# Designing a minibinder against ZapA

The target was the bacterial cell division protein ZapA: MPQEKPVTVEIFKQTYQLGTSEGRDAEYVRRAAAYLDEKMNEAAAAVGNRAPLDIAILAALNIAEEVLAARQQKERMLDQADAQIDSFTQLLTDPDDKDDAEEDPPAGTRRF

The starting design was a 79-residue minibinder: SPAEEEEERKRRLLRLLQRLAQALAREVEDEMMFLTIGILLGVGIAAAAGADNATIWIHRHDGRPDVDVYPNEDEDDDQ

Here is the predicted structure of the unmutated complex.
């Protein structure tokens, strides 16, 4: 009952009506459908005319490759962000080089 | 027979698509990709059934996309 009206889209030369149980925005559903359409058309361009089920399989493999690549990129970006934060932290918390560095704290001193 | 071989091929391809969708669902945190996987699965089912203008209903089952595919106005058992 609490369902949105289905969204009509075209994916790989066929028309579908898409519905979700969570009542997604039509725009969000159309964006997902457009992405899939792109992947299926790319697959068809690569291998020529094939049955739609074959193209769907190839599109699934391309999407899997993108998901794996995105996960690896996310890990690299997180590593780079950690390095950037460490660099900024070192710059901001350099030891007191204000000529009056009264003394080093004992060992392990931290700064804010 | 050729017809039986084609039907078996479609079943194998559908099973492959389902396994790919499940594997992708395990790796996806993005809601857009969740929908994409669901739509892809529904399109594959419709293609295997030869359905035109199908309605694909995407819902969440056990944290993964699950789909119901209804051929439009085609109740199949109308005789």

The binder's first helix lay along a largely hydrophobic stretch of ZapA, from L53 to V67. Its second helix met the target helix carrying Y28, A32, Y35 and L36, and a binder strand paired with the target strand around Q17 and G19. Charged target residues, including R24, D54 and R71, bordered the site.

All structures and outcomes here came from a predictive model, and real binding may differ. Each trial was built on, and compared with, the current lead.

Trial 1. T36I changed a second-helix threonine that rested on ZapA's Y35, while I58V shortened a strand residue whose backbone bonded to the target's G19 and S21. The pair was predicted to be helpful and became the current lead. I36 touched both A32 and Y35 of the target, and V58 kept the backbone bonds. A more hydrophobic side chain probably suited that patch, though neither substitution was tested alone.

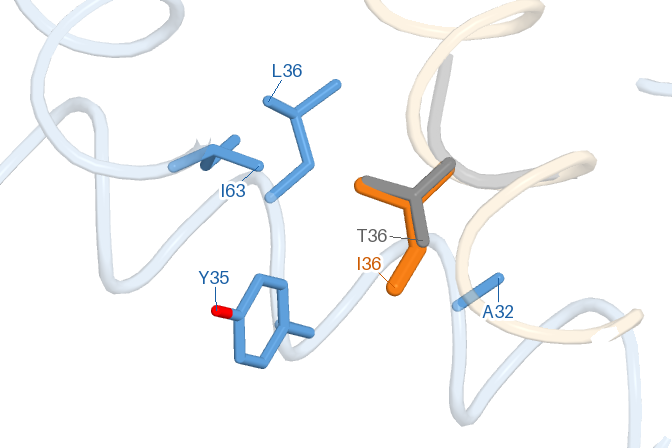
T36I near ZapA's A32, Y35 and L36, with the old side chain gray, the new one orange and target residues blue. Each close-up shows one of several predicted models, with close polar atoms joined by dashes; the text counts only contacts that most of the models share.

Trial 2. L20F and A21L enlarged two neighbors on the first helix, where L20 touched the target's L61 and A21 had no lasting contact. The prediction was that they were helpful, and both were carried forward. F20 spread across ZapA's A60, L61 and A64, and L21 reached A60. The small target alanines plausibly left room for larger hydrophobic groups.

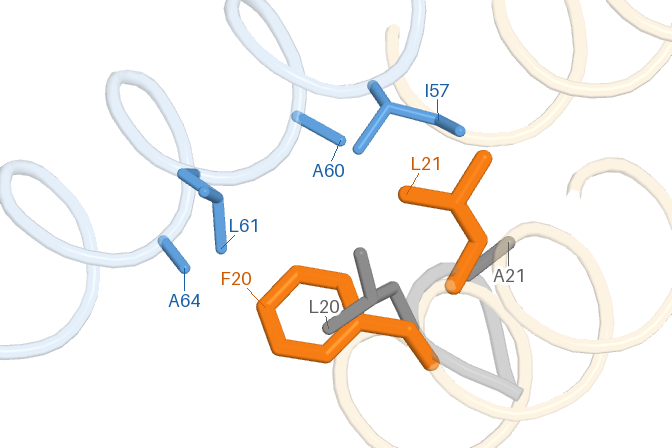
L20F and A21L beside ZapA's I57, A60, L61 and A64.

Trial 3. E31P removed a salt bridge to the target's R24, and M32E replaced a methionine lying against its Y28, R31 and A32. Predicted to be harmless, the pair left the current lead in place. P31 made a backbone hydrogen bond to ZapA's Y28, and E32 paired with its R31. The new contacts may have offset the lost ones.

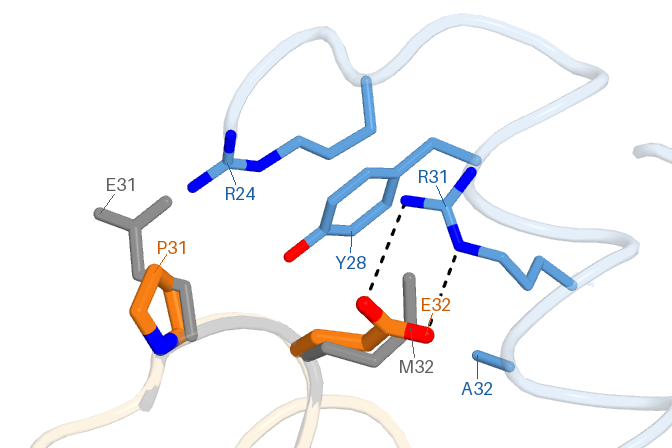
M32E and E31P with ZapA's R24, Y28, R31 and A32.

Trial 4. R9Y replaced an arginine that formed a salt bridge with ZapA's D54, and L21F put a ring where leucine met the target's A60. This combination was predicted to be very harmful. Y9 hydrogen-bonded to D54, but F21 found no stable partner. Losing the charge pair, fitting the ring poorly, or both could have been responsible.

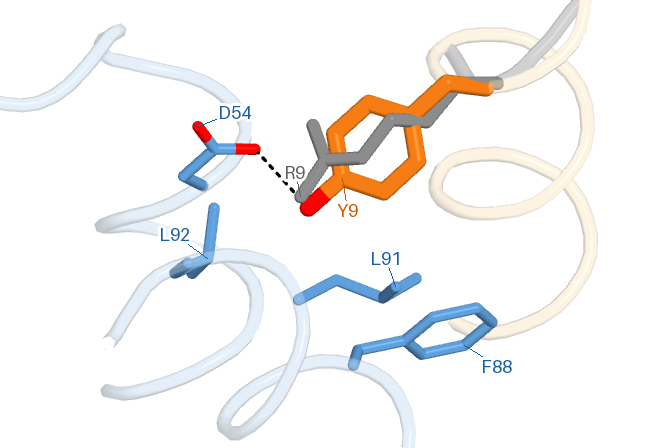
R9Y with ZapA's D54, F88, L91 and L92, the old binder overlaid on the new pose.

Trial 5. M32E again replaced the methionine against the target's Y28, R31 and A32, now with D52K in a loop that only grazed ZapA's Q14. The result was predicted to be neutral. E32 traded some nonpolar contact for a salt bridge with the target's R31, while K52 stayed peripheral, which probably explains why reversing its charge mattered little.

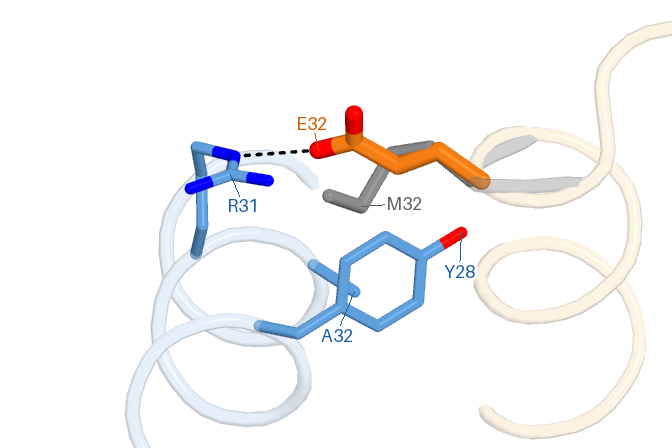
M32E beside ZapA's Y28, R31 and A32.

Trial 6. R9Y again removed the salt bridge to ZapA's D54, and L21G stripped away the side chain touching its A60. Together they were predicted to be harmful. Y9 made its hydrogen bond, and G21 had no persistent contact. The setback was smaller than in trial 4, suggesting that with tyrosine at position 9, an oversized residue at 21 cost more than an empty space.

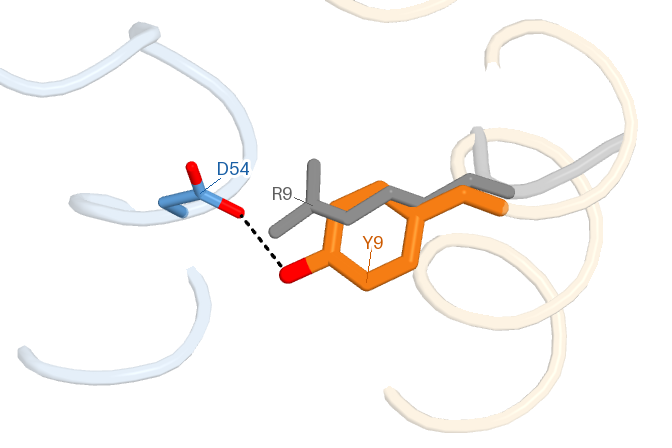
R9Y next to ZapA's D54.

Trial 7. L35N made a polar residue of a leucine nestled among the target's T20, Y28, V29 and A32, and A48V enlarged an alanine that brushed its L53. The model rated the pair harmless, with no gain. N35 touched only ZapA's Y28, adding a hydrogen bond to it, and V48 settled against L53. These additions may have balanced the lost packing.

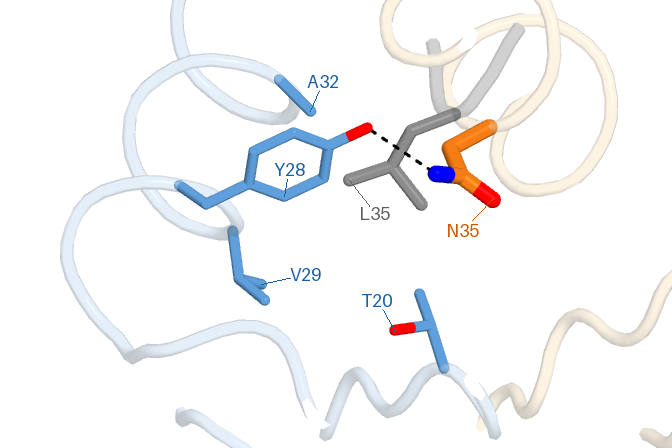
L35N among ZapA's T20, Y28, V29 and A32.

Trial 8. E27R reversed a charge paired with ZapA's R71, and A48V again enlarged the alanine near its L53. This too was predicted to be harmless. V48 leaned on L53, while R27 sat near the like-charged R71. The salt bridge, at the rim of the site, apparently contributed little, unless the valine made up for it.

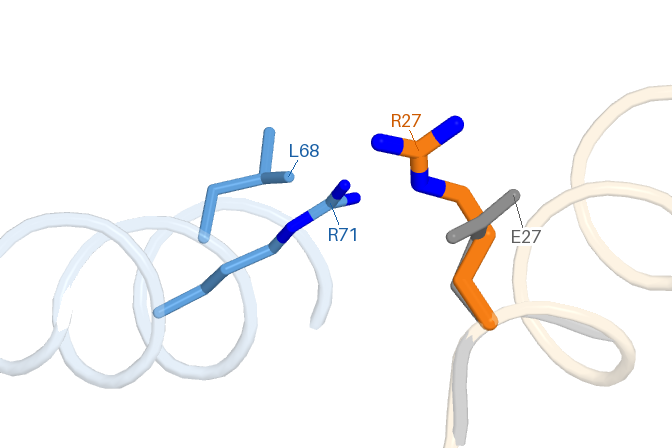
E27R near ZapA's L68 and R71.

Trial 9. K10R exchanged a lysine resting on the target's L53, and M32E once more replaced the methionine beside its Y28, R31 and A32. No real change was predicted. R10 kept the L53 contact, as another long, positive side chain might, and E32 again paired with ZapA's R31.

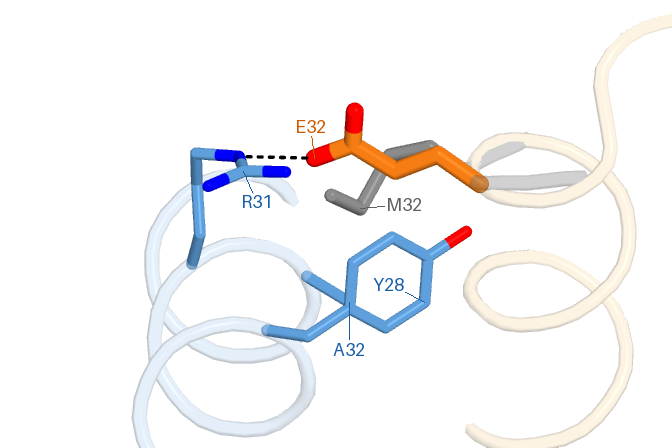
M32E with ZapA's Y28, R31 and A32.

Trial 10. E31K flipped the glutamate that paired with ZapA's R24 but also lay near its E22, and D52T altered the loop residue skimming its Q14. The substitutions were predicted to be harmless. K31 sat near the positive R24, and T52 remained marginal. With both charges nearby on the target, neither sign may have had much advantage.

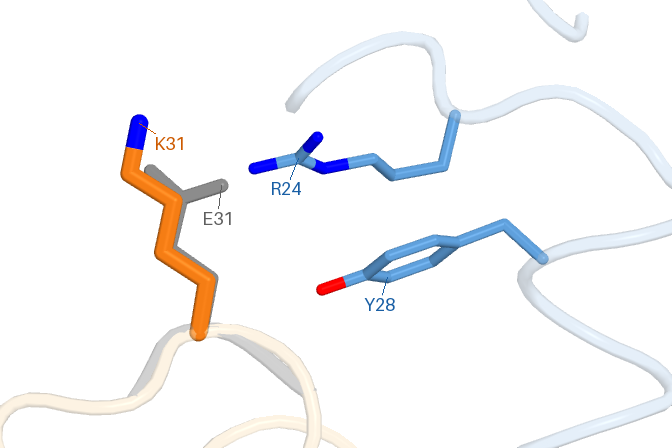
E31K near ZapA's R24 and Y28.

Trial 11. F20E put a charge in place of the ring covering the target's A60, L61 and A64, and V58A trimmed the strand residue bonded to its G19 and S21. The predicted effect was harmful. Neither new residue held a steady contact. Glutamate was probably a poor match for the hydrophobic surface, and alanine, which favors strands less than valine, may have loosened the backbone pairing.

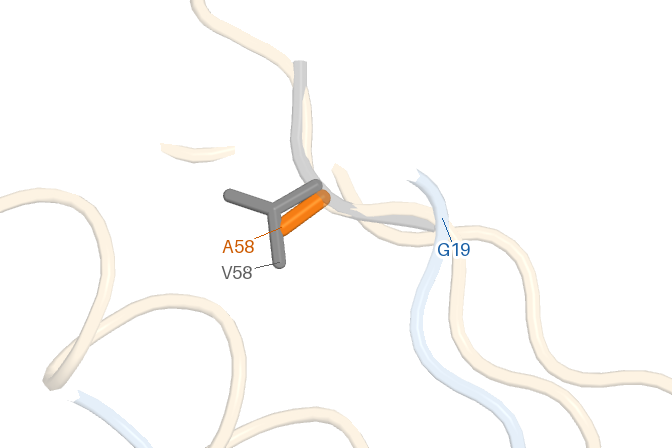
V58A beside ZapA's G19.

Trial 12. V28L lengthened a loop residue touching ZapA's V67, and E31N removed the salt bridge to its R24. The pair was predicted to be strongly harmful. L28 still met V67 and N31 lay against R24, while the binder's L21 lost the target's A60. These modest shifts did not explain so large a drop. Position 31 had tolerated proline and lysine, which cast some suspicion on V28L.

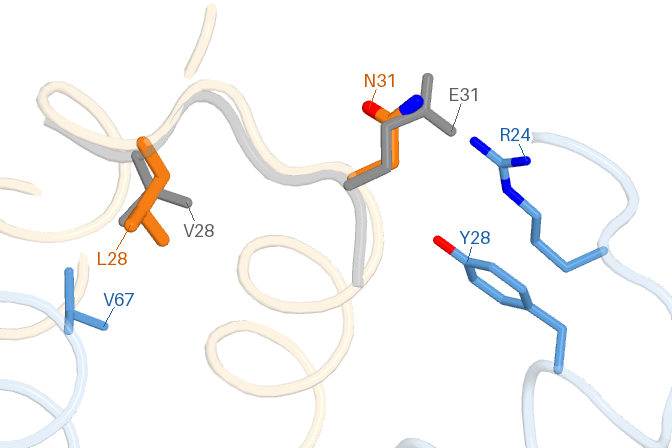
E31N and V28L with ZapA's R24, Y28 and V67, the old binder overlaid on the new pose.

Trial 13. L17I altered a leucine on the target's I57, and M33V shortened a methionine spanning its Y35 and V67. They proved harmful in the prediction. I17 moved to ZapA's A60 and L61, V33 kept only V67, and the binder's L13 lost both its partners. Side chains that branch close to the backbone may have unsettled the helices' fit.

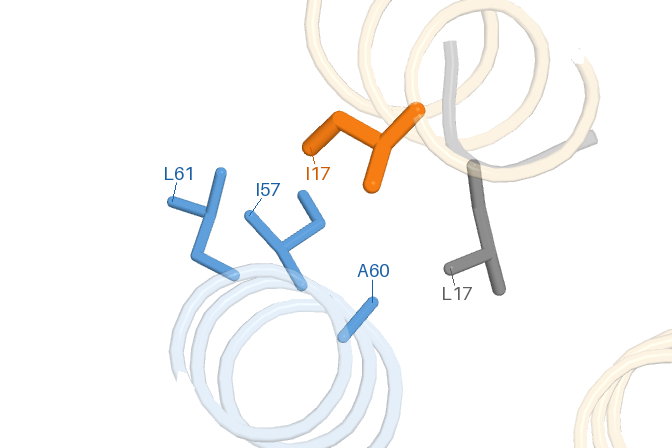
L17I with ZapA's I57, A60 and L61, the old binder overlaid on the new pose.

Trial 14. L24Y enlarged a leucine against ZapA's A64 and V67, while W57Y shrank a tryptophan covering its P6, G19 and T20. A large harmful effect was predicted. Y24 retained only V67 and Y57 only G19, and the binder's V58 lost a backbone bond. One ring was perhaps too bulky for its place and the other too small.

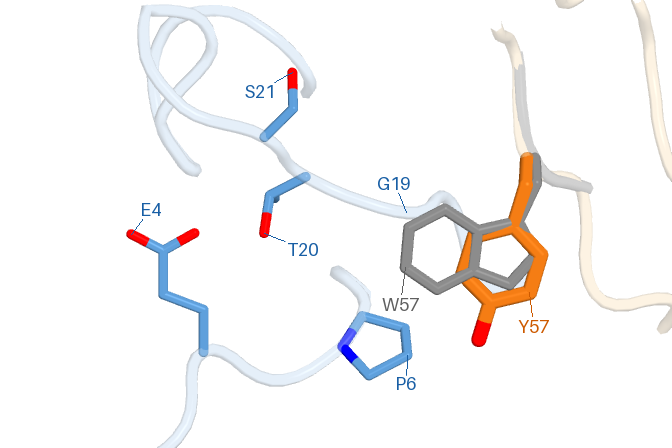
W57Y among ZapA's E4, P6, G19, T20 and S21.

Trial 15. K10E reversed the charge of the lysine on the target's L53, and I39K introduced a charge where isoleucine met its L18 and L36. This was predicted to be severely harmful. The model could no longer place the binder reliably, so new contacts could not be read. Burying lysine between leucines was a likely cause, though E10 might also have been repelled by ZapA's D54.

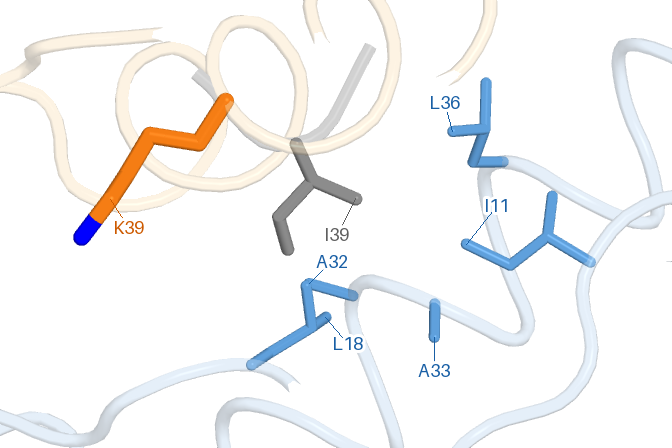
I39K with ZapA's I11, L18, A32, A33 and L36.

Trial 16. L13V shortened a leucine on ZapA's L53 and I57, and I36L reshaped the isoleucine on its A32 and Y35. Conservative as they were, the substitutions were predicted to be very harmful. V13 kept its partners, but the new leucine shifted from the target's A32 to its L36, and the binder's M33 lost the target's Y35 and V67. Shape seemed to matter as well as hydrophobicity.

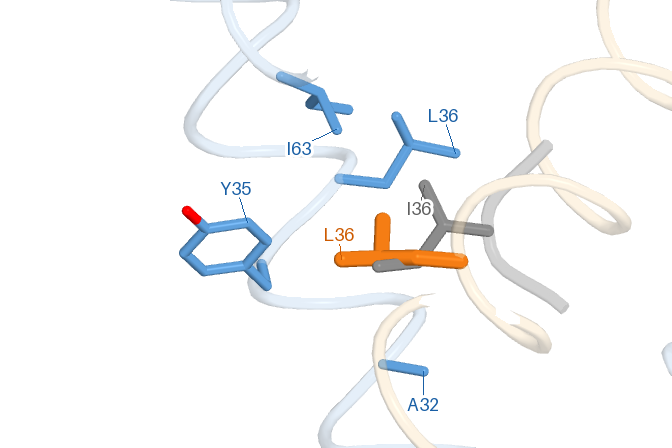
I36L near ZapA's A32, Y35, L36 and I63.

Trial 17. L21Q made the leucine on the target's A60 polar, and E31R reversed the charge paired with its R24. The model judged the pair highly harmful. The binder shifted, losing first-helix contacts with ZapA's L53, D54 and I57. Q21 had no stable partner, and the new arginine only grazed the target's D25 and Y28. Since lysine had been tolerated at 31, losing the leucine was the likelier cause.

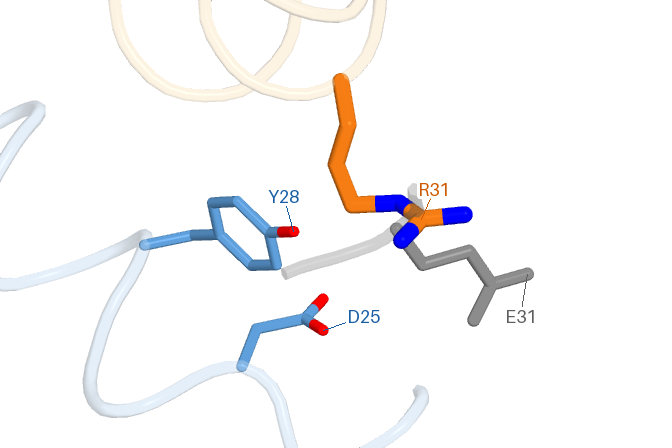
E31R with ZapA's D25 and Y28, the old binder overlaid on the new pose.

Trial 18. K10L replaced the lysine on ZapA's L53. I56S changed a strand residue that lay against the target's Y16 and L18 and bonded through its backbone to Q17 and G19. The outcome was predicted to be very harmful, and no trustworthy pose emerged. Serine may have removed a hydrophobic anchor for the strand, although K10L could not be excluded.

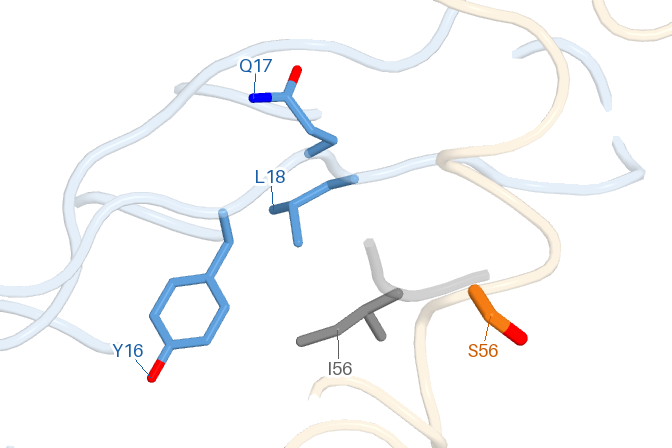
I56S with ZapA's Y16, Q17 and L18, the variant overlaid on the earlier pose.

The best design came from trial 2 and carried L20F, A21L, T36I and I58V. It was predicted to be far better than the start, with a confidently modelled interface.

Its sequence was: SPAEEEEERKRRLLRLLQRFLQALAREVEDEMMFLIIGILLGVGIAAAAGADNATIWVHRHDGRPDVDVYPNEDEDDDQ

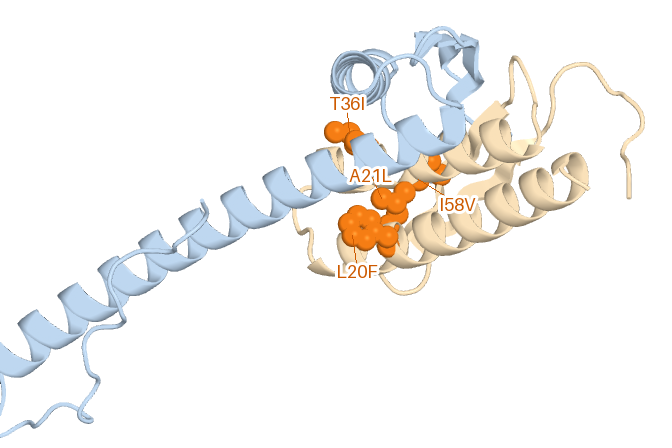
The final complex, with ZapA pale blue, the binder pale orange and the substituted side chains as orange spheres.

Because substitutions came in pairs, lessons about single positions remain inferences. The predictions favored a hydrophobic first helix, with binder L13 and L17 on ZapA's L53–I57 stretch, F20 and L21 over its A60, and L24 and V28 against its V67. On the second helix, they favored a long M33, a branched I36 and a nonpolar I39 against the target's A32, Y35 and L36. The binder's strand did best with I56, W57 and V58, keeping its backbone paired with ZapA's Q17 to S21.

Binder positions 27, 32, 35, 48 and 52 looked forgiving, and 31 accepted some changes, while R9 seemed worth keeping opposite the target's D54. The predictions argued against charged or polar side chains at binder positions 20, 21, 39 and 56, larger rings at 21 and 24, and even small changes of shape within the hydrophobic core.